# Side-chain replacements in a minibinder against a DUF6292 family protein

The target was a DUF6292 family protein from Amycolatopsis.

Target sequence: MLGVDFAETEVNELRRYVRMVAGALGQQGDSFYVQASPLAAYLALDGRLAAFPDRDVALIWDEQHGWALALETEGNEDPVVISRCPDGIRPAPRDVAAFAVSRLMGVPRLPDPQAAA

Starting binder: NEELTIVEKLFKIAYEVAKKYYEENGTLIPFDKLREILVTKNERFKELLKDKKDKEKIIDIVMRSLRYKINKYGIEKIQQ

Here is the predicted structure of the unmutated complex.
């Protein structure tokens, strides 16, 4: 077991960030995990894609690609990436949520911060 | 320091069980067998869940998370 403070610092910061993304999605509880080696995250989503209503969906993150929306498989295969978030590696949580919600069914519509006139 | 999620705490236990099985048997434990062992025989896993409202949802997310991690990163290459 490596007790390296830098690795723990990085994963703690990622956990904070991913928790904020989950909050922006309106998801209850802690539906995600993060890891340090390699730095990555998995966030289970409550909604489904209209084209694949019987498949679970997740947001996945890594340092090279940022966020992606992925269909989960039932076998031993990697999830199928449907779309990658276009807003860089660590976009604001609300931008990640907007990216995901635009493709999901059954997820509550997020408030637009700019909708107040 | 950010507190671990319930999913992360349970994931660590599930990974330990899966890794031990792999070391002892040379094959990856079937996920349905792993779920059964965790829910019925693993006292740490059961204790963490005993007061949770959405136990089946939490277990489902743990198993999905584990499948993702093992499929993408392998069992021997995954560190927590």
């Amino acid at each position: 077991m490596l007790g390296v403070d830098f690795a723990e610092t990085e994963v703690n910061e990622l956990r904070r960030y991913v928790r904020m993304v989950a909050g922006a999605l309106g998801q209850q509880g802690d539906s995600f995990y993060v890891q340090a080696s390699p730095l990555a995250a998995y966030l289970a989503l409550d909604g489904r894609l209209a084209a694949f209503p019987d498949r679970d969906v997740a947001l996945i993150w890594d340092e090279q690609h940022g966020w992606a929306l992925a269909l989960e498989t039932e076998g031993n295969e990697d999830p199928v990436v449907i779309s990658r978030c276009p807003d860089g590696i660590r976009p604001a949580p609300r931008d990640v949520a907007a990216f995901a919600v635009s493709r999901l069914m059954g997820v509550p519509r997020l408030p637009d911060p700019q909708a107040a006139a | 320091n950010e507190e671990l999620t319930i999913v992360e705490k349970l994931f660590k236990i599930a990974y330990e069980v899966a890794k031990k099985y792999y070391e002892e048997n040379g094959t990856l434990i079937p996920f349905d067998k792993l779920r059964e062992i965790l829910v019925t025989k693993n006292e740490r896993f059961k204790e963490l869940l005993k007061d949770k409202k959405d136990k089946e949802k939490i277990i489902d997310i743990v198993m999905r998370s584990l499948r993702y991690k093992i499929n993408k990163y392998g069992i021997e290459k995954i560190q927590q």

All structures and outcomes here were computed predictions of the interface, with no experimental support.

Trial 1. The binder replacement p.Ser65Ala ranked higher than the start and became the current lead. In helix 4, Ser65 had rested against target Tyr33 and Tyr42, whereas alanine touched only Tyr42. A small nonpolar group may have suited this aromatic surface better than a hydroxyl without a hydrogen-bond partner.

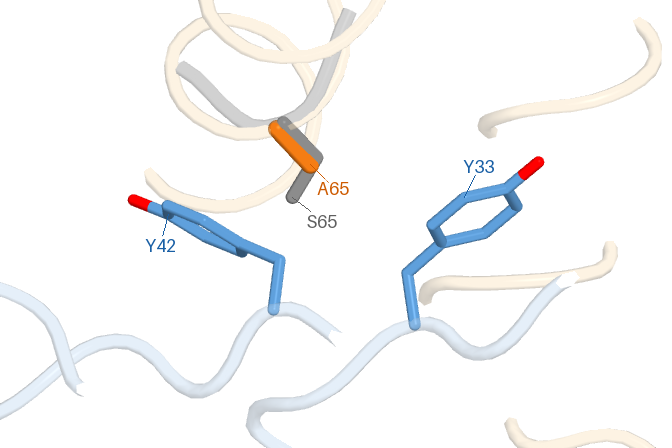
Binder p.Ser65Ala, with the old side chain gray, the new one orange, and target Tyr33 and Tyr42 blue. Throughout, dashed lines are the polar contacts of just the one model drawn; a bond that most other predictions lack is treated as absent in the text.

Trial 2. p.Arg64Asn/p.Ala65Leu was predicted to destabilize the complex greatly. Binder Arg64 had formed salt bridges with target Asp56 and Glu72 and hydrogen bonds with Tyr42 and the Val57 backbone. The shorter, neutral asparagine only hydrogen-bonded to Asp56 and touched Glu72, while leucine met target Tyr33 and Tyr42. Losing the arginine network was the likely cost, although bulk at position 65 could have contributed.

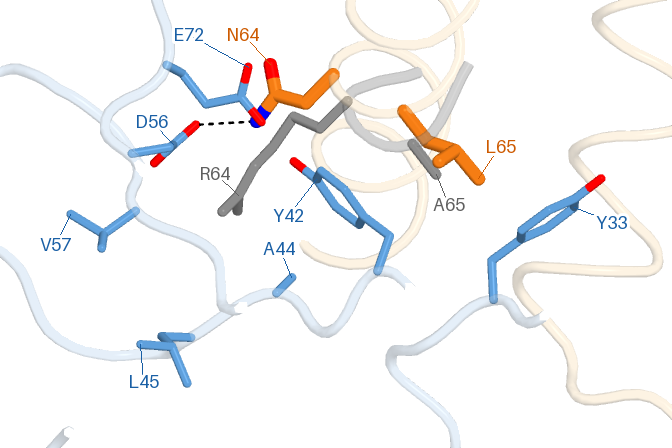
p.Arg64Asn/p.Ala65Leu with target Tyr33, Tyr42, Asp56, Val57 and Glu72.

Trial 3. p.Glu2Gln left the ranking essentially unchanged and was not kept. Glu2, in the binder's N-terminal loop, had lain against target Asn12, and glutamine found no lasting partner. That contact apparently contributed little.

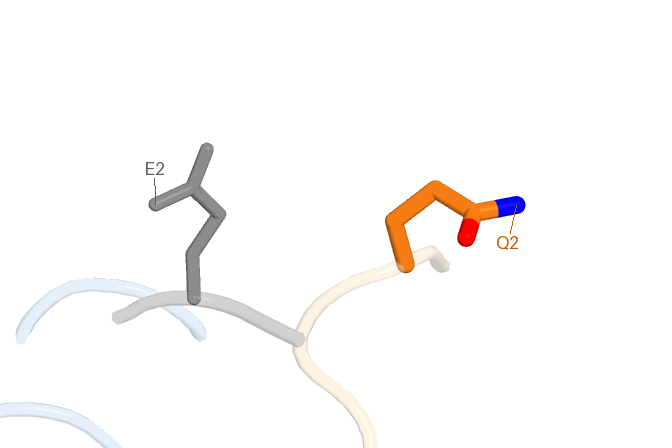
p.Glu2Gln, with the old binder laid onto the new pose and no target residue near enough to draw.

Trial 4. With p.Asn71Thr, the design ranked about level with the current lead, which stayed in place. Asn71 in binder helix 4 had hydrogen-bonded to the backbone of target Gly75 and Glu77. Threonine retained only a contact with target Asn76, suggesting that those bonds were dispensable.

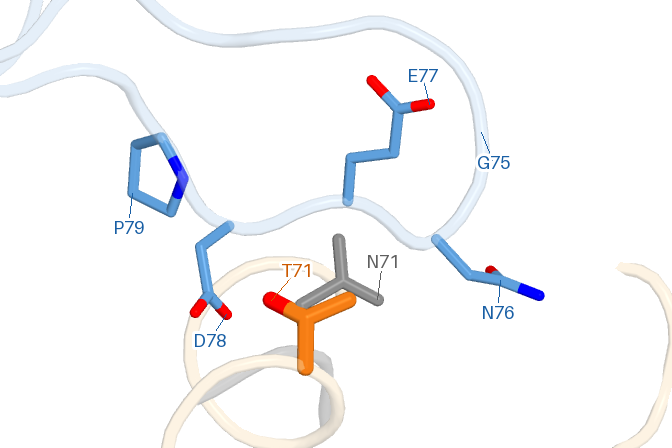
p.Asn71Thr beside the target loop from Gly75 to Pro79.

Trial 5. p.Leu4Asp/p.Glu8Tyr/p.Ala65Tyr ranked far lower. Glu8 in binder helix 1 had made a salt bridge with target Arg15 and a hydrogen bond to the Val34 backbone. Tyrosine made neither, and the preceding loop lost its hydrogen bonds to target Arg19 and Phe32. Binder Asp4 had no steady partner, while Tyr65 lay against target Tyr33 and Tyr42. Removing the glutamate plausibly loosened this end of the interface, but its effect was not isolated.

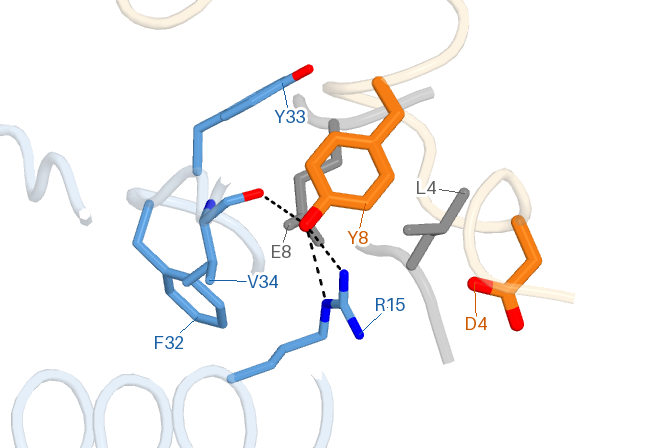
p.Leu4Asp/p.Glu8Tyr with target Arg15, Phe32, Tyr33 and Val34.

Trial 6. p.Ile37Leu made no appreciable difference to the ranking and was dropped. Neither side chain at this position in binder helix 2 made steady contact with the target.

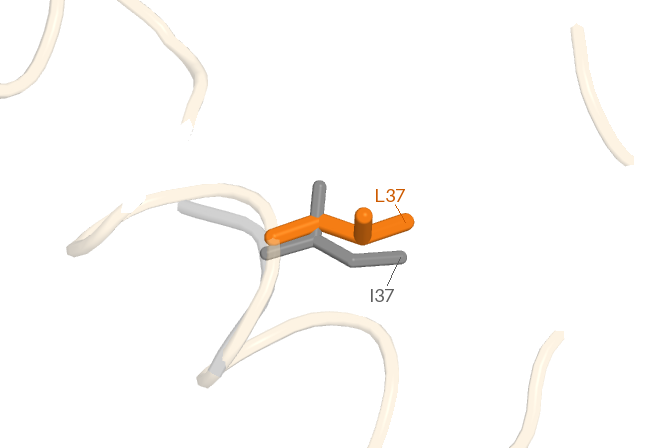
p.Ile37Leu, with no target residue near enough to draw.

Trial 7. p.Thr5Val was predicted to destabilize the complex severely. Valine sat against target Asp30 and Phe32 as the binder's loop threonine had, but the hydrogen bond to the Phe32 backbone disappeared. Binder Tyr73 also lost contact with target Gln35. Since valine resembles threonine with a methyl in place of the hydroxyl, the missing hydrogen bond was the most likely cause.

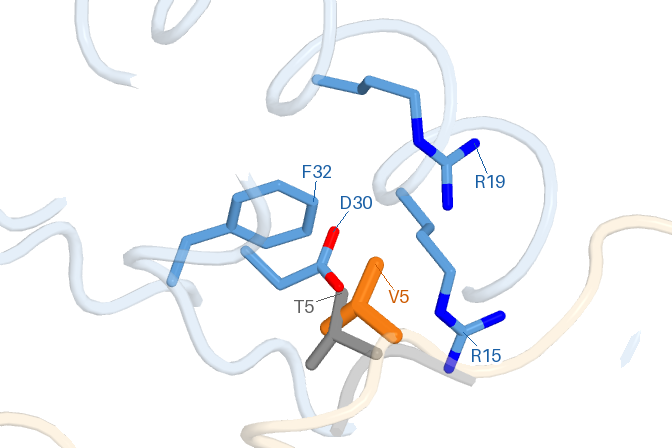
p.Thr5Val with target Arg15, Arg19, Asp30 and Phe32.

Trial 8. p.Glu2Asn/p.Phe11Tyr/p.Ile61Ser ranked far below the current lead. Binder Asn2 added hydrogen bonds to target Arg15 and Arg16, and position 11 in helix 1 stayed against target Tyr33. In helix 4, Ser61 hydrogen-bonded to target Ser31 but lost isoleucine's contact with Ala44. The new polar bonds may not have repaid the lost nonpolar packing, though any of the replacements could have been responsible.

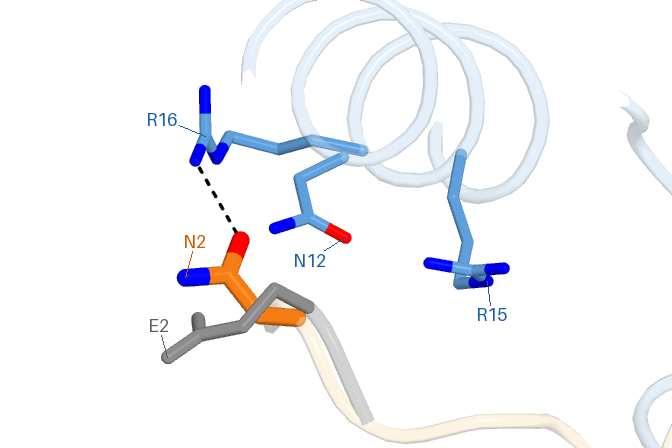
p.Glu2Asn with target Asn12, Arg15 and Arg16.

Trial 9. For p.Arg64Lys/p.Asn71Gln/p.Tyr73Asn, the prediction was a large destabilization. Lysine kept the salt bridge to target Asp56 but lost the one to Glu72 and the hydrogen bonds to Tyr42 and Val57. Binder Gln71 bonded to the target Asn76 backbone, while Asn73 gave up tyrosine's packing against target Gln35, Pro38 and Ala40. Charge alone may not substitute for arginine's branched hydrogen-bonding group, but the missing ring was another possible cause.

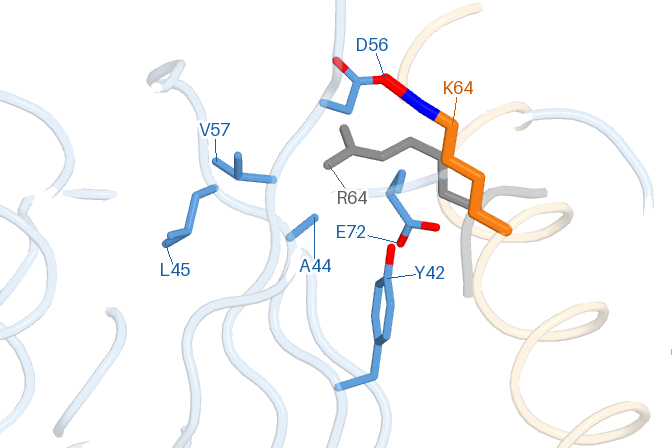
p.Arg64Lys with target Tyr42, Asp56, Val57 and Glu72.

Trial 10. p.Thr5Asn/p.Lys72Arg was predicted to stabilize the complex, and both replacements joined the current lead. Binder Asn5 preserved the hydrogen bond to the target Phe32 backbone and added one to that of Gly29, while binder Glu8 gained contact with Phe32. Arg72 in helix 4, like the lysine, only grazed target Asp62 and Asp78. The contacts pointed toward position 5, consistent with trial 7, but neither replacement was tested alone.

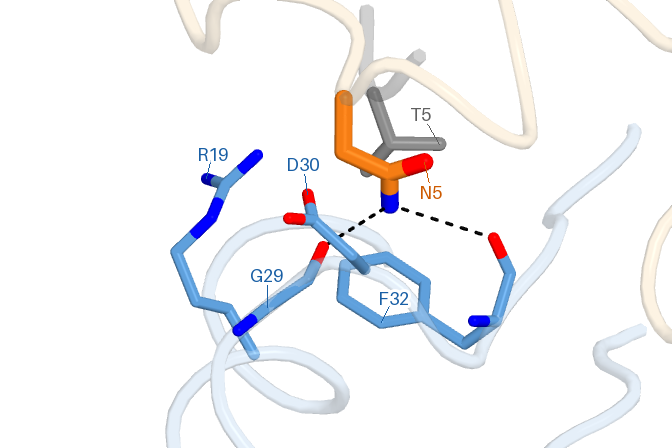
p.Thr5Asn with target Arg19, Gly29, Asp30 and Phe32.

Trial 11. p.Leu4Glu/p.Tyr68Thr ranked on a par with the current lead and was not adopted. In the binder loop, Glu4 turned a packing contact with target Arg15 into a salt bridge, but Glu2 lost its bridge to target Arg16. Thr68 in helix 4 still reached target Tyr42 and Pro79, though no longer Ile60. Gains and losses may have cancelled, or all been minor.

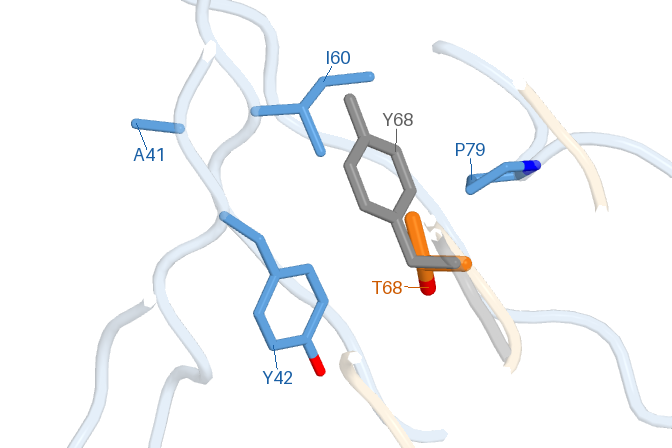
p.Tyr68Thr with target Ala41, Tyr42, Ile60 and Pro79.

Trial 12. p.Tyr68Thr/p.Lys77Asn/p.Gln79Lys ranked much lower. The binder shifted on the target, and Thr68 merely brushed target Asp78, where tyrosine had engaged Tyr42, Ile60 and Pro79. Positions 77 and 79 in the binder's C-terminal loop had no steady contacts before or after. Threonine had been tolerated in trial 11, and the contacts did not explain why the pose moved here.

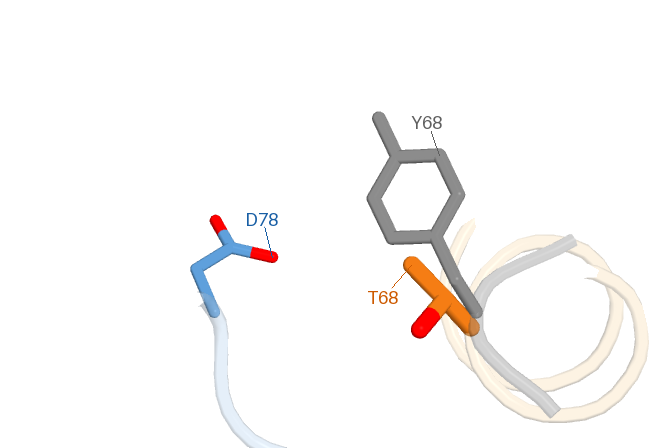
p.Tyr68Thr with target Asp78, the old binder laid onto the new pose.

Trial 13. p.Tyr68Thr/p.Lys69Met/p.Lys77Asn ranked higher and became the current lead. In binder helix 4, Met69 exchanged lysine's hydrogen bond to target Gln35 for packing against Tyr33, Ala41 and Tyr42, a patch suited to a flexible nonpolar chain. Binder Thr68 touched target Tyr42 and Pro79, and Asn77 skimmed target Ser37 and Pro38. The binder's tail also engaged: Gln79 paired backbone to backbone with target Ala36 and Ser37, and Gln80 met target Tyr33. The contrast with trial 12 implied that Met69 helped, that Lys79 had hurt, or both.

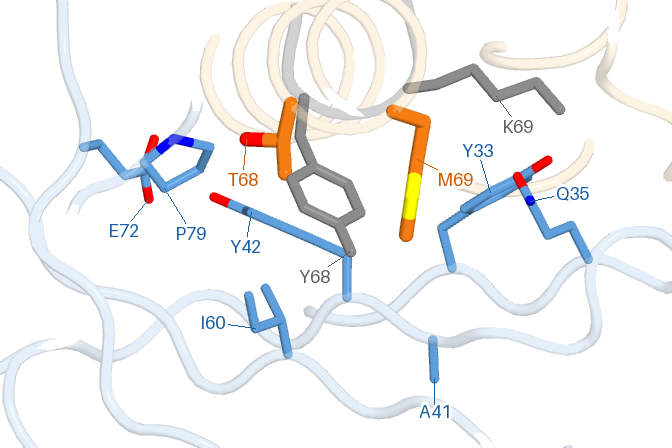
p.Tyr68Thr/p.Lys69Met with target Tyr33, Gln35, Ala41, Tyr42, Ile60 and Pro79.

Trial 14. p.Val7Arg/p.Glu8Phe was predicted to destabilize the complex strongly. Arg7 in binder helix 1 gained a hydrogen bond to the target Asp30 backbone, but phenylalanine lost glutamate's bonds to target Arg15 and Val34. Binder Glu2 also stopped packing against target Asn12, Arg15 and Arg16. As in trial 5, an aromatic residue at position 8 was the likely, though unproven, cause.

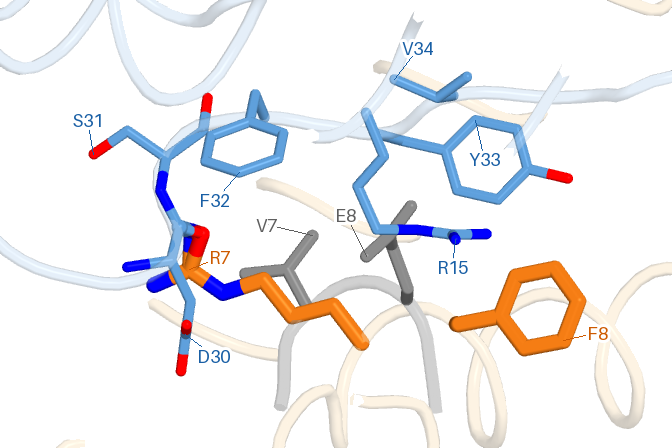
p.Val7Arg/p.Glu8Phe with target Arg15, Asp30, Phe32, Tyr33 and Val34.

Trial 15. After p.Asn1Ser/p.Met69Gln/p.Gln79Asn the ranking hardly moved, and the current lead was retained. Binder Ser1 had no steady contact, and Gln69 stayed against target Tyr33 while trading Ala41 and Tyr42 for a hydrogen bond to Gln35. Binder Asn79 preserved the backbone pairing, and Arg72 gained hydrogen bonds to the backbone of target Ala41 and Trp61. These bonds may have offset the lost methionine packing.

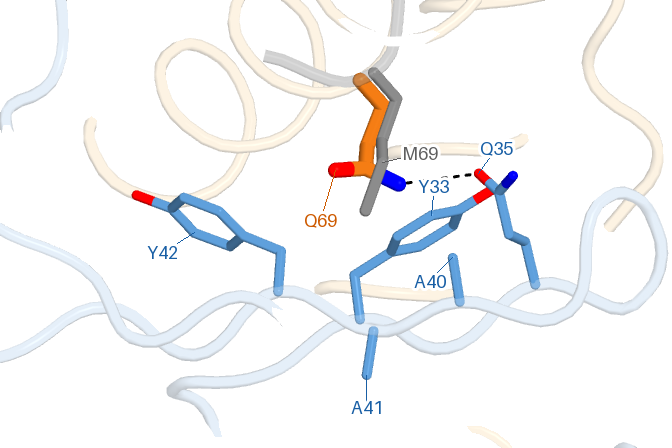
p.Met69Gln with target Tyr33, Gln35, Ala40, Ala41 and Tyr42.

Trial 16. p.Glu8Phe/p.Arg64Leu/p.Arg67Pro ranked far lower. The binder could not be placed reliably, so its new contacts were unknown. The replacements removed the charged partners of target Arg15, Asp56 and Glu72 and put proline, a helix breaker, into helix 4. Any of these could have undone the interface.

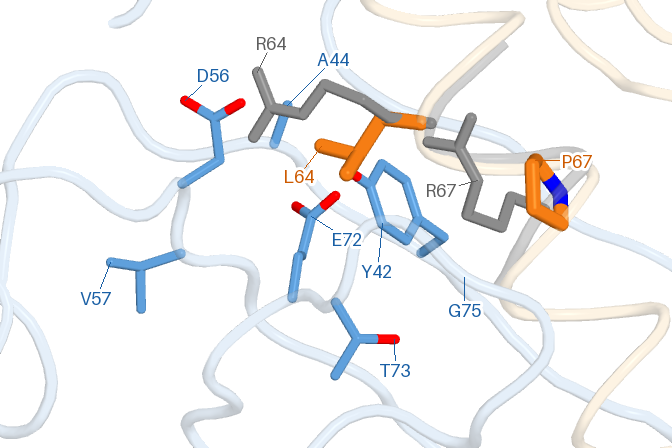
p.Arg64Leu/p.Arg67Pro laid onto the earlier design's pose, with target Tyr42, Asp56, Glu72, Thr73 and Gly75.

The best design overall came from trial 13 and carried p.Thr5Asn/p.Ser65Ala/p.Tyr68Thr/p.Lys69Met/p.Lys72Arg/p.Lys77Asn. It ranked far higher than the start, and its interface was predicted with confidence.

Final binder: NEELNIVEKLFKIAYEVAKKYYEENGTLIPFDKLREILVTKNERFKELLKDKKDKEKIIDIVMRALRTMINRYGIENIQQ

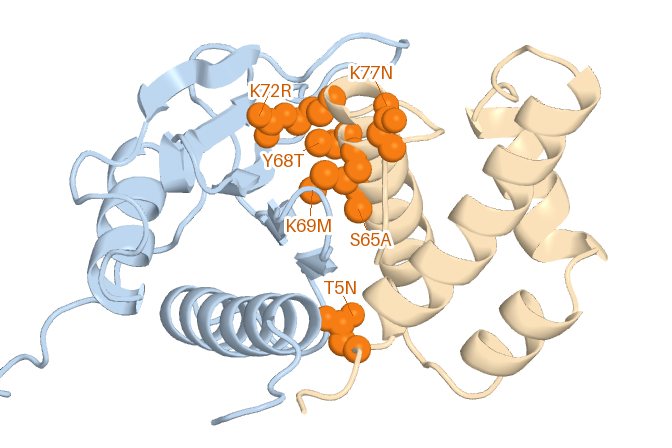
The final complex, with the target pale blue, the binder pale orange and side chains that differ from the start as orange spheres.

Against this target, the predictions favored polar anchors at binder positions 5, 8 and 64. These were threonine or asparagine at 5 to hydrogen-bond with the target Phe32 backbone, glutamate at 8 for target Arg15 and Val34, and arginine at 64 for target Asp56, Glu72, Tyr42 and Val57. Of these, only position 5 was tested alone.

Around the anchors, the favored designs held alanine at 65 against target Tyr42, methionine or glutamine at 69 beside target Tyr33, isoleucine at 61 against target Ala44, and tyrosine at 73 over target Pro38 and Ala40. In the final model, binder Arg72 also formed a salt bridge with target Asp62, and the tail paired with the target backbone at Ala36 and Ser37. Binder positions 2, 37 and 71 tolerated modest changes.

The predictions argued most directly against valine at 5. From combined replacements, they also cautioned against aromatics at 8, serine at 61, giving up arginine at 64, bulk at 65, proline at 67, asparagine at 73 and lysine at 79.